The target is the arginine repressor from Entomospira, possibly just one domain of it.

Target sequence: MKARIHRLKLIERLIAEKHISSQEQLQNYLEHEGYKVTQATLSRDLRTLQVWRTVDKFGSFRYMLPSEGGVQSSFVNESQMDVERGCLSLDFSGSLAVFRSPEGFASSLGLAIEHLGFDEILGVVAGFDTVFVALREEVRPEDFVLALREKVPNIRVKGYSA

Starting minibinder: SRHELRRVLLGEARGLIERVRATGSERALRLAGALLDALIPLVNADLRPISAGPTEASEDAEELVELFAQYREVRAAVERAQ

In silico complex, binder last:
């Protein structure tokens, strides 16, 4: 019991402090700390700790401990203005409408687009300065621009004016 | 559903990467990078602990990691050609 508790606390510390993407890698760290653990025991330990394998900011897998993060409240009902001021440009690629935004405004722009309630949209994802809008299968760029101008009359969109 | 959205976005990211490979397009390269970055929180939001086994989100995460590897390969190829 005491040895297991110490091992589990060490695993938690290593996952928090190190970039670990596999049981083999974790096993090597544990061995350096003086713990020889079989892969079977380690697999059981990871299950006990409810370890997650997530994709990090570099696009690689990383082990993470459970988190209790909350979701921020939804955007206030001024979505039309946020789209007007947040859209620096609009372009299209494949089935995506691609909005450029001021740095750090993309999440607010994405929320505003979702709140406006477009039937033409499958979904929205926001990065740092770019919002990708997945259009439904039969929606052409000009169809989306017309819908956008209907909801946001003062939007300035180069290259897709009627 | 979020899974349907992830599938569409992963498909578009793959298409952009293939366009870079075929043409060296700098615009396609920038869009691919931005789209892959935006996919990270979308995929992570639906992941489950390792003990839950494979899920739709975990399969999408595998593809996302694969696409990041392909993206880095084509980015390096574009940089070498310049």
């Amino acid at each position: 019991m005491k040895a297991r508790i110490h091992r589990l606390k060490l695993i938690e510390r290593l996952i928090a402090e190190k970039h670990i993407s596999s049981q083999e890698q974790l096993q090597n760290y544990l061995e350096h700390e003086g713990y020889k653990v079989t892969q079977a025991t380690l697999s059981r330990d990871l299950r006990t700790l409810q370890v997650w394998r997530t994709v990090d900011k570099f696009g690689s897998f990383r082990y993470m401990l459970p988190s209790e993060g909350g979701v921020q409240s939804s955007f206030v009902n001024e979505s039309q203005m946020d789209v007007e001021r947040g859209c620096l440009s609009l372009d299209f690629s494949g089935s995506l409408a691609v909005f450029r935004s001021p740095e750090g405004f993309a999440s607010s722009l994405g929320l505003a687009i979702e709140h406006l309630g477009f039937d033409e949209i499958l979904g929205v994802v926001a990065g740092f300065d770019t919002v990708f809008v997945a259009l439904r299968e039969e929606v052409r760029p000009e169809d989306f621009v017309l819908a956008l101008r209907e909801k946001v009359p003062n939007i300035r969109v180069k290259g897709y004016s009627a | 559903s979020r899974h349907e959205l992830r599938r569409v976005l992963l498909g578009e990211a793959r298409g952009l990467i293939e366009r870079v490979r075929a043409t060296g397009s700098e615009r396609a390269l920038r869009l691919a990078g931005a789209l892959l970055d935006a996919l990270i929180p979308l995929v992570n939001a639906d992941l489950r602990p390792i003990s839950a086994g494979p899920t739709e989100a975990s399969e999408d995460a595998e593809e996302l990691v694969e696409l990041f590897a392909q993206y880095r390969e084509v980015r390096a190829a574009v940089e070498r050609a310049q």

Every structure and every effect on binding described here comes from computation, not experiment.

Problem, trial 1. Binder A34, in helix 2, packs against target F132. Binder E62, in helix 3, forms a salt bridge with target R53 and touches F61. What happens to predicted affinity when A34L/E62Q is introduced?

Solution. Predicted affinity holds about steady, and the starting design remains the incumbent. L34 still meets F132, while the uncharged Q62 has no stable contact. Either both mutations matter little, or a larger nonpolar side chain offsets the lost salt bridge.

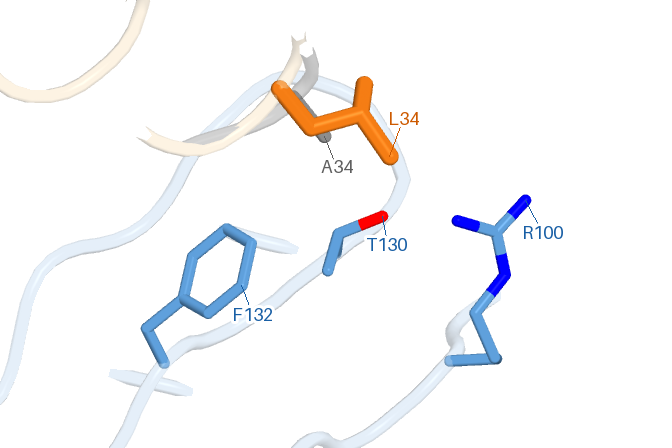
A34L near target R100, T130 and F132, with the old side chain gray, the new one orange and target residues blue. Here and below, any dashes link polar atoms that lie close in one sampled model; the text follows the consensus of the predictions, so the two can differ.

Problem, trial 2. Binder L64, in helix 3, rests against target V55. Does L64W make this a better binder in the model?

Solution. Yes, it does, and L64W enters the incumbent. W64 keeps V55 and also reaches target G59. Glycine leaves its backbone exposed, which probably suits a broad, flat indole ring. Elsewhere, binder L5 gains target L122, binder I50 loses its packing on V51 and W52, and binder V65 loses V55.

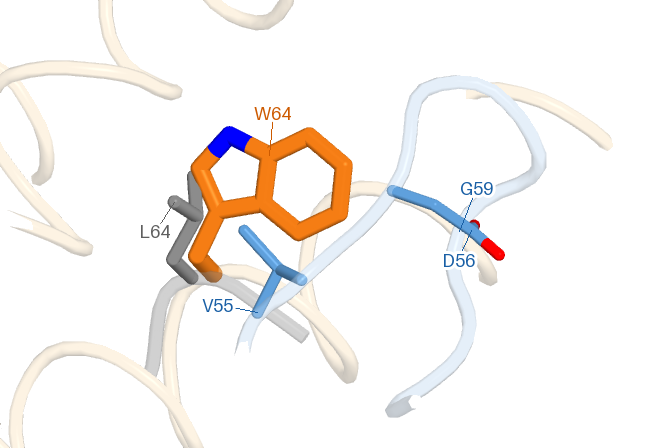
L64W beside target V55, D56 and G59.

Problem, trial 3. Binder L5, in helix 1, lies against target strand residues L122 and G123. Say we engineer in L5H. Gain, loss, or no real change in predicted binding?

Solution. A large loss, so the incumbent stays. The model no longer places the binder reliably, leaving no new contacts to interpret. Histidine's polar, rigid ring is probably a poor substitute for leucine on this nonpolar patch.

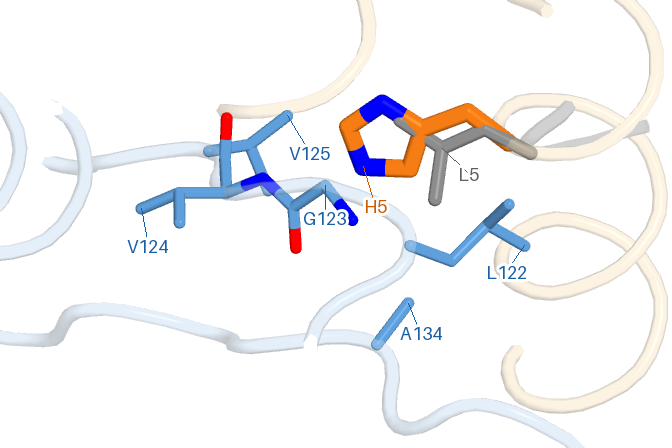
L5H beside target L122, G123, V124, V125 and A134.

Problem, trial 4. Binder L5 covers target L122 and G123, while binder L47, in a loop, only grazes target R53 and T54. Is predicted binding lower or higher after L5Q/L47I?

Solution. Much lower, and neither mutation is kept. The binder's placement is uncertain. A polar amide at position 5 is a plausible cause, given the histidine result, but L47I may also contribute.

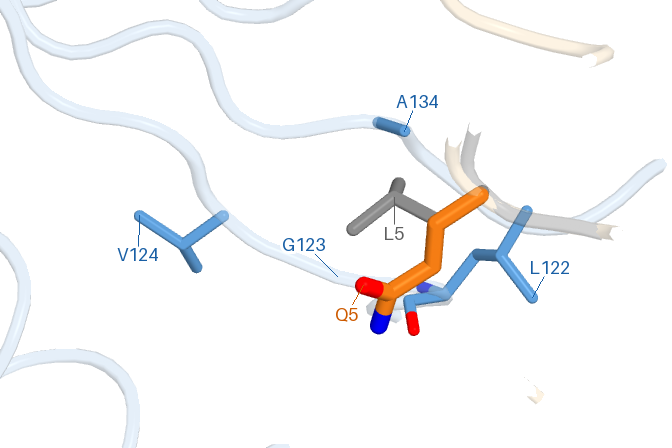
L5Q, laid onto the earlier design's pose, near target L122, G123, V124 and A134.

Problem, trial 5. Binder L9, one helical turn from L5, packs against target L96 and V125, and binder L47 brushes R53 and T54. Should I expect L9Q/L47I to leave binding intact, or change it?

Solution. Expect a change, greatly for the worse, with no dependable model of the complex. The incumbent stands. Burying glutamine against two hydrophobic residues is probably costly, although L47I is shared with the previous trial and cannot be cleared.

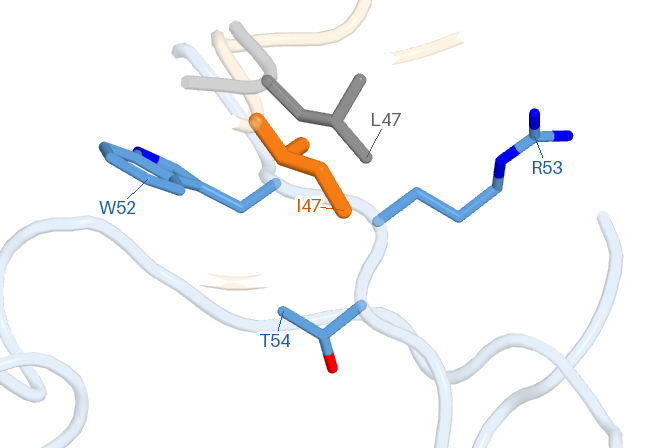
L47I beside target W52, R53 and T54.

Problem, trial 6. Binder L35, in helix 2, contacts target L96 and F132. Binder loop residue I50 makes a backbone hydrogen bond with target V51 and packs against Y63. Before I order L35M/I50V, is it predicted to hurt binding?

Solution. Yes, predicted binding suffers badly, and the pair is dropped. No trustworthy arrangement emerges. Both mutations preserve hydrophobicity, so shape may be the issue: methionine is more flexible than leucine, and valine is shorter than isoleucine. Their effects cannot be separated here.

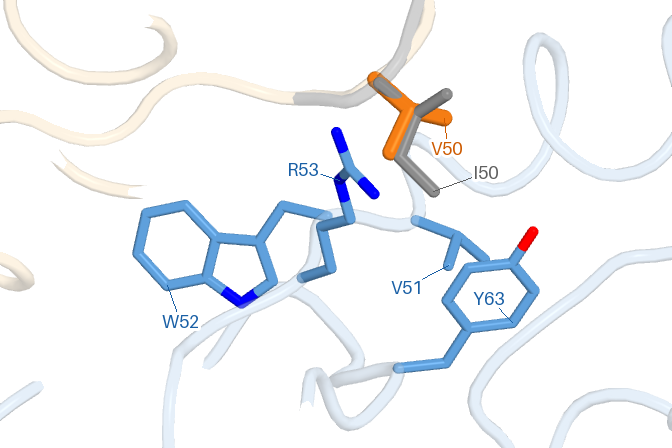
I50V among target V51, W52, R53 and Y63.

Problem, trial 7. Neither binder L39, in helix 2, nor binder A77, in helix 3, has a stable contact with the target. What happens to modelled affinity with L39I/A77P?

Solution. Modelled affinity rises, and both mutations join L64W in the incumbent. Neither new residue engages the target, though binder I50 regains its packing on target V51. The contacts do not really explain the gain. Proline usually disrupts helices, so a small adjustment of the binder's fold is possible, but neither mutation can be credited alone.

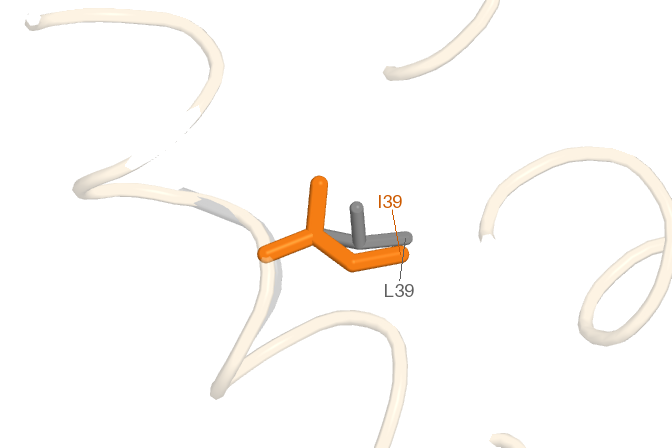
L39I, with no target residue close enough to be drawn.

Problem, trial 8. In the incumbent, binder L5 touches target L122 and G123, and binder L9 touches V125. Does L5A/L9Q make a better binder, as predicted?

Solution. No, a far worse one, and it is set aside. The binder shifts, and neither A5 nor Q9 holds a contact. Binder E4 and V8 also lose target L122, and binder E12 loses G94. Shrinking one leucine and making the other polar seems to loosen much of helix 1.

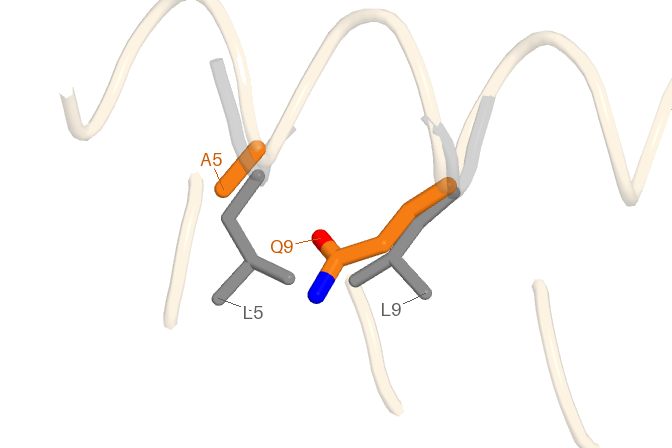
L5A/L9Q, with the old binder laid onto the new pose and no target residue close enough to be drawn.

Problem, trial 9. Binder L5 sits on target L122 and G123, and binder A34 on target F132. Say we build L5V/A34F. Is the prediction a gain, a loss, or no real change?

Solution. A heavy loss, leaving the incumbent in place. The model cannot settle on how the proteins meet. Valine may lack leucine's reach, or phenylalanine may crowd F132. Since leucine at 34 was tolerated alongside E62Q, that position appears to have at least some spare room.

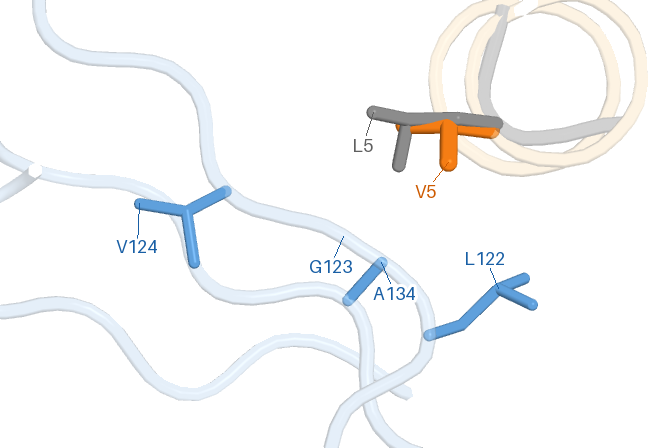
L5V near target L122, G123, V124 and A134.

Problem, trial 10. Binder S25 lies in the loop between helices 1 and 2, with no lasting target contact. Is computed binding lower or higher after S25D?

Solution. Lower, so serine stays. D25 makes no stable contact either, yet three distant ones disappear: binder I50 with target V51, binder S51 with target R47, and binder A61 with target F61. The added charge might disturb the loop, but the contacts offer no direct explanation.

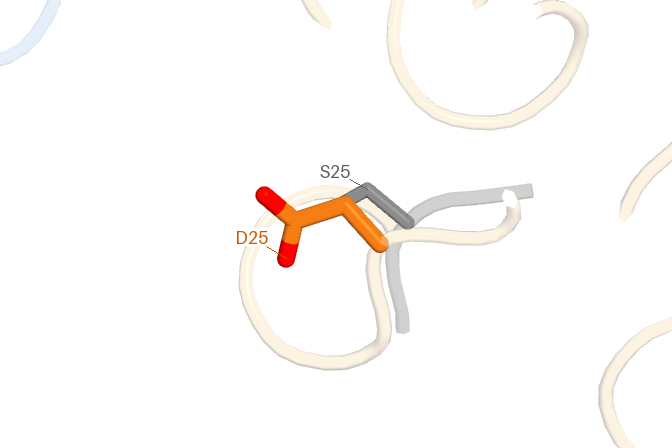
S25D, with no target residue close enough to be drawn.

Problem, trial 11. Binder E12, in helix 1, packs against target G94, S95 and L96, and hydrogen bonds to both the backbone and side chain of S95. Binder L35 contacts L96 and F132. Should I expect E12T/L35F to preserve binding, or change it?

Solution. Expect it to be much worse, and the incumbent is unchanged. The binder's position becomes unreliable. Threonine is probably too short to reproduce glutamate's hydrogen bonds, and phenylalanine may overfill the space at 35. Either could account for the result.

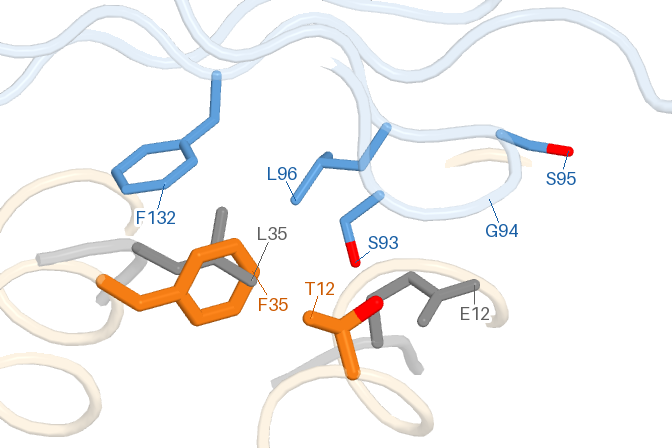
E12T/L35F beside target S93, G94, S95, L96 and F132.

Problem, trial 12. Binder W64 spans target V55 and G59. Before W64L goes on the order sheet, does the model say it hurts binding?

Solution. Yes, predicted binding suffers greatly, and tryptophan is retained. L64 touches V55 but no longer reaches G59. This lone reversal agrees with trial 2, supporting the idea that the ring's extra coverage matters.

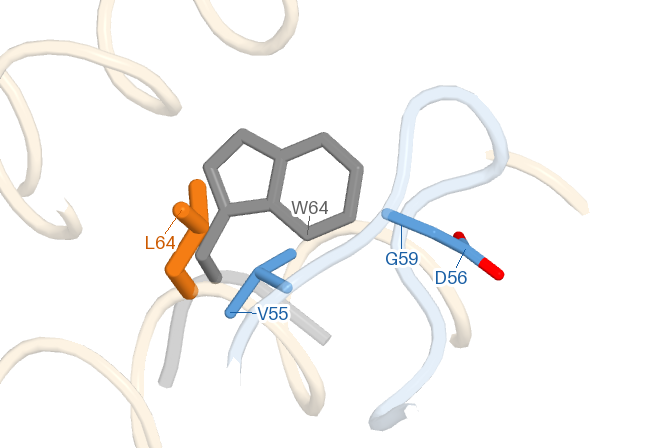
W64L beside target V55, D56 and G59.

Problem, trial 13. Binder V8, in helix 1, packs against target L122, and binder L31, in helix 2, against F132. What happens to predicted affinity when V8F/L31M is introduced?

Solution. Predicted affinity falls sharply, and both mutations are discarded. There is no credible placement to inspect. A bulky ring may not fit where valine sat, or methionine may pack less well on F132.

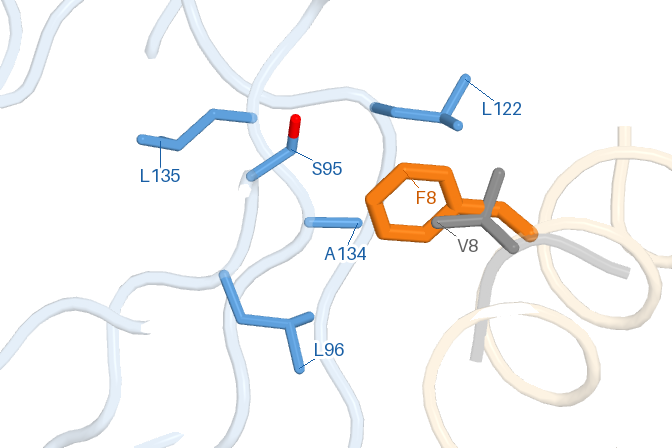
V8F near target S95, L96, L122, A134 and L135.

Problem, trial 14. Binder L47 lightly brushes target W52, R53 and T54, while binder W64 covers V55 and G59. Does L47A/W64L improve the binder's predicted grip?

Solution. No, the predicted grip is far weaker, and the incumbent holds. Neither A47 nor L64 keeps a stable contact, and binder A61 loses target F61. W64L alone already caused a large drop, so this says little about L47A.

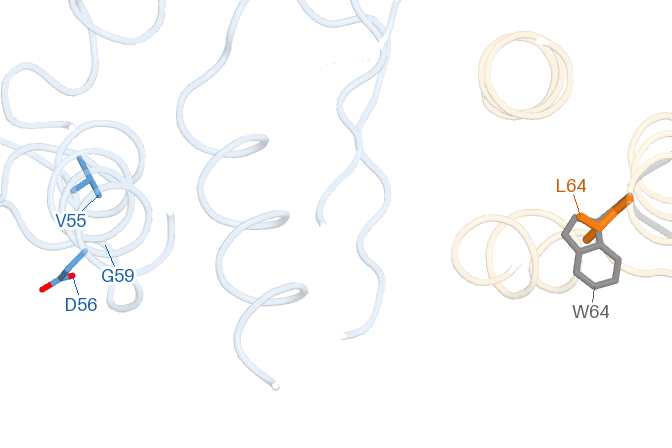
W64L next to target V55, D56 and G59.

Problem, trial 15. Binder L9 packs against target V125, and binder N44, in helix 2, hydrogen bonds to the backbone of target V55. Say we engineer in L9V/N44T. Gain, loss, or no real change in modelled binding?

Solution. A gain, and both mutations enter the incumbent. The binder shifts, with V9 just skimming L96 and V125 and T44 holding no stable contact. Binder I40 loses target K57, and binder P49 loses Q50 and W52. These losses do not explain an improvement. Perhaps the smaller side chains let the helices seat better on the target's strands, though neither mutation is tested alone.

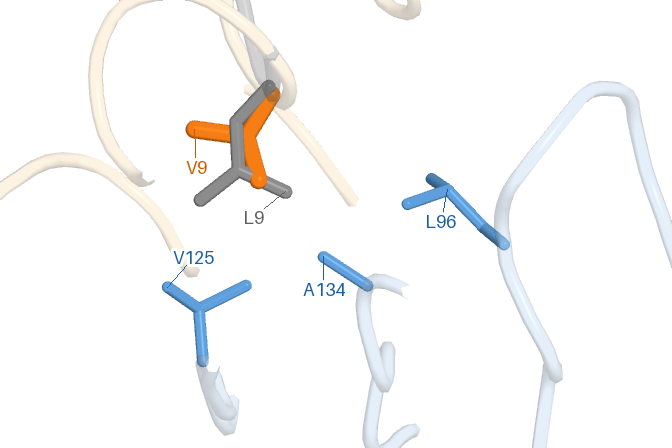
L9V near target L96, V125 and A134.

That incumbent is the best design overall. It carries L9V/L39I/N44T/L64W/A77P and is predicted to bind far better than the start, with a confidently modelled interface.

Final minibinder: SRHELRRVVLGEARGLIERVRATGSERALRLAGALLDAIIPLVTADLRPISAGPTEASEDAEEWVELFAQYREVRAPVERAQ

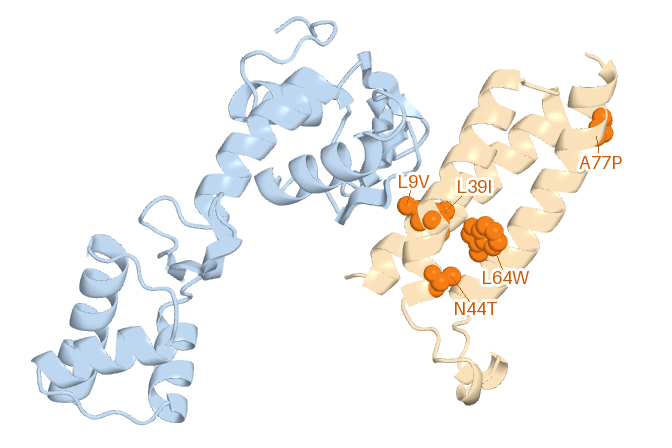
The final complex, with the target pale blue, the binder pale orange and side chains that differ from the start as orange spheres.

The predictions favor a binder that lays two helices across the target's largely nonpolar strands. On helix 1, binder E4, L5 and V8 gather around target L122, with L5 also covering G123. On helix 2, binder L31, A34, L35 and A38 surround target F132, with L35 reaching L96 and the small A38 meeting V125 and A126. Polar contacts complete the site: binder E12 hydrogen bonds to target S95, and binder R27 forms a salt bridge with D91, though R27 is never varied.

Leucine is the favored residue at binder position 5, where every replacement tried accompanies a large predicted loss, although only histidine is tested alone. Position 9 accepts a smaller hydrophobic side chain, at least together with N44T. Tryptophan at 64 is clearly favored over leucine in the earlier pose, but it is not among the final model's steady contacts, so its role there is uncertain.

The predictions argue against polar residues at 5 and 9 and against aspartate at 25. On the weaker evidence of paired mutations, they also discourage aromatic rings at 8, 34 and 35, methionine at 31 and 35, and shortening E12.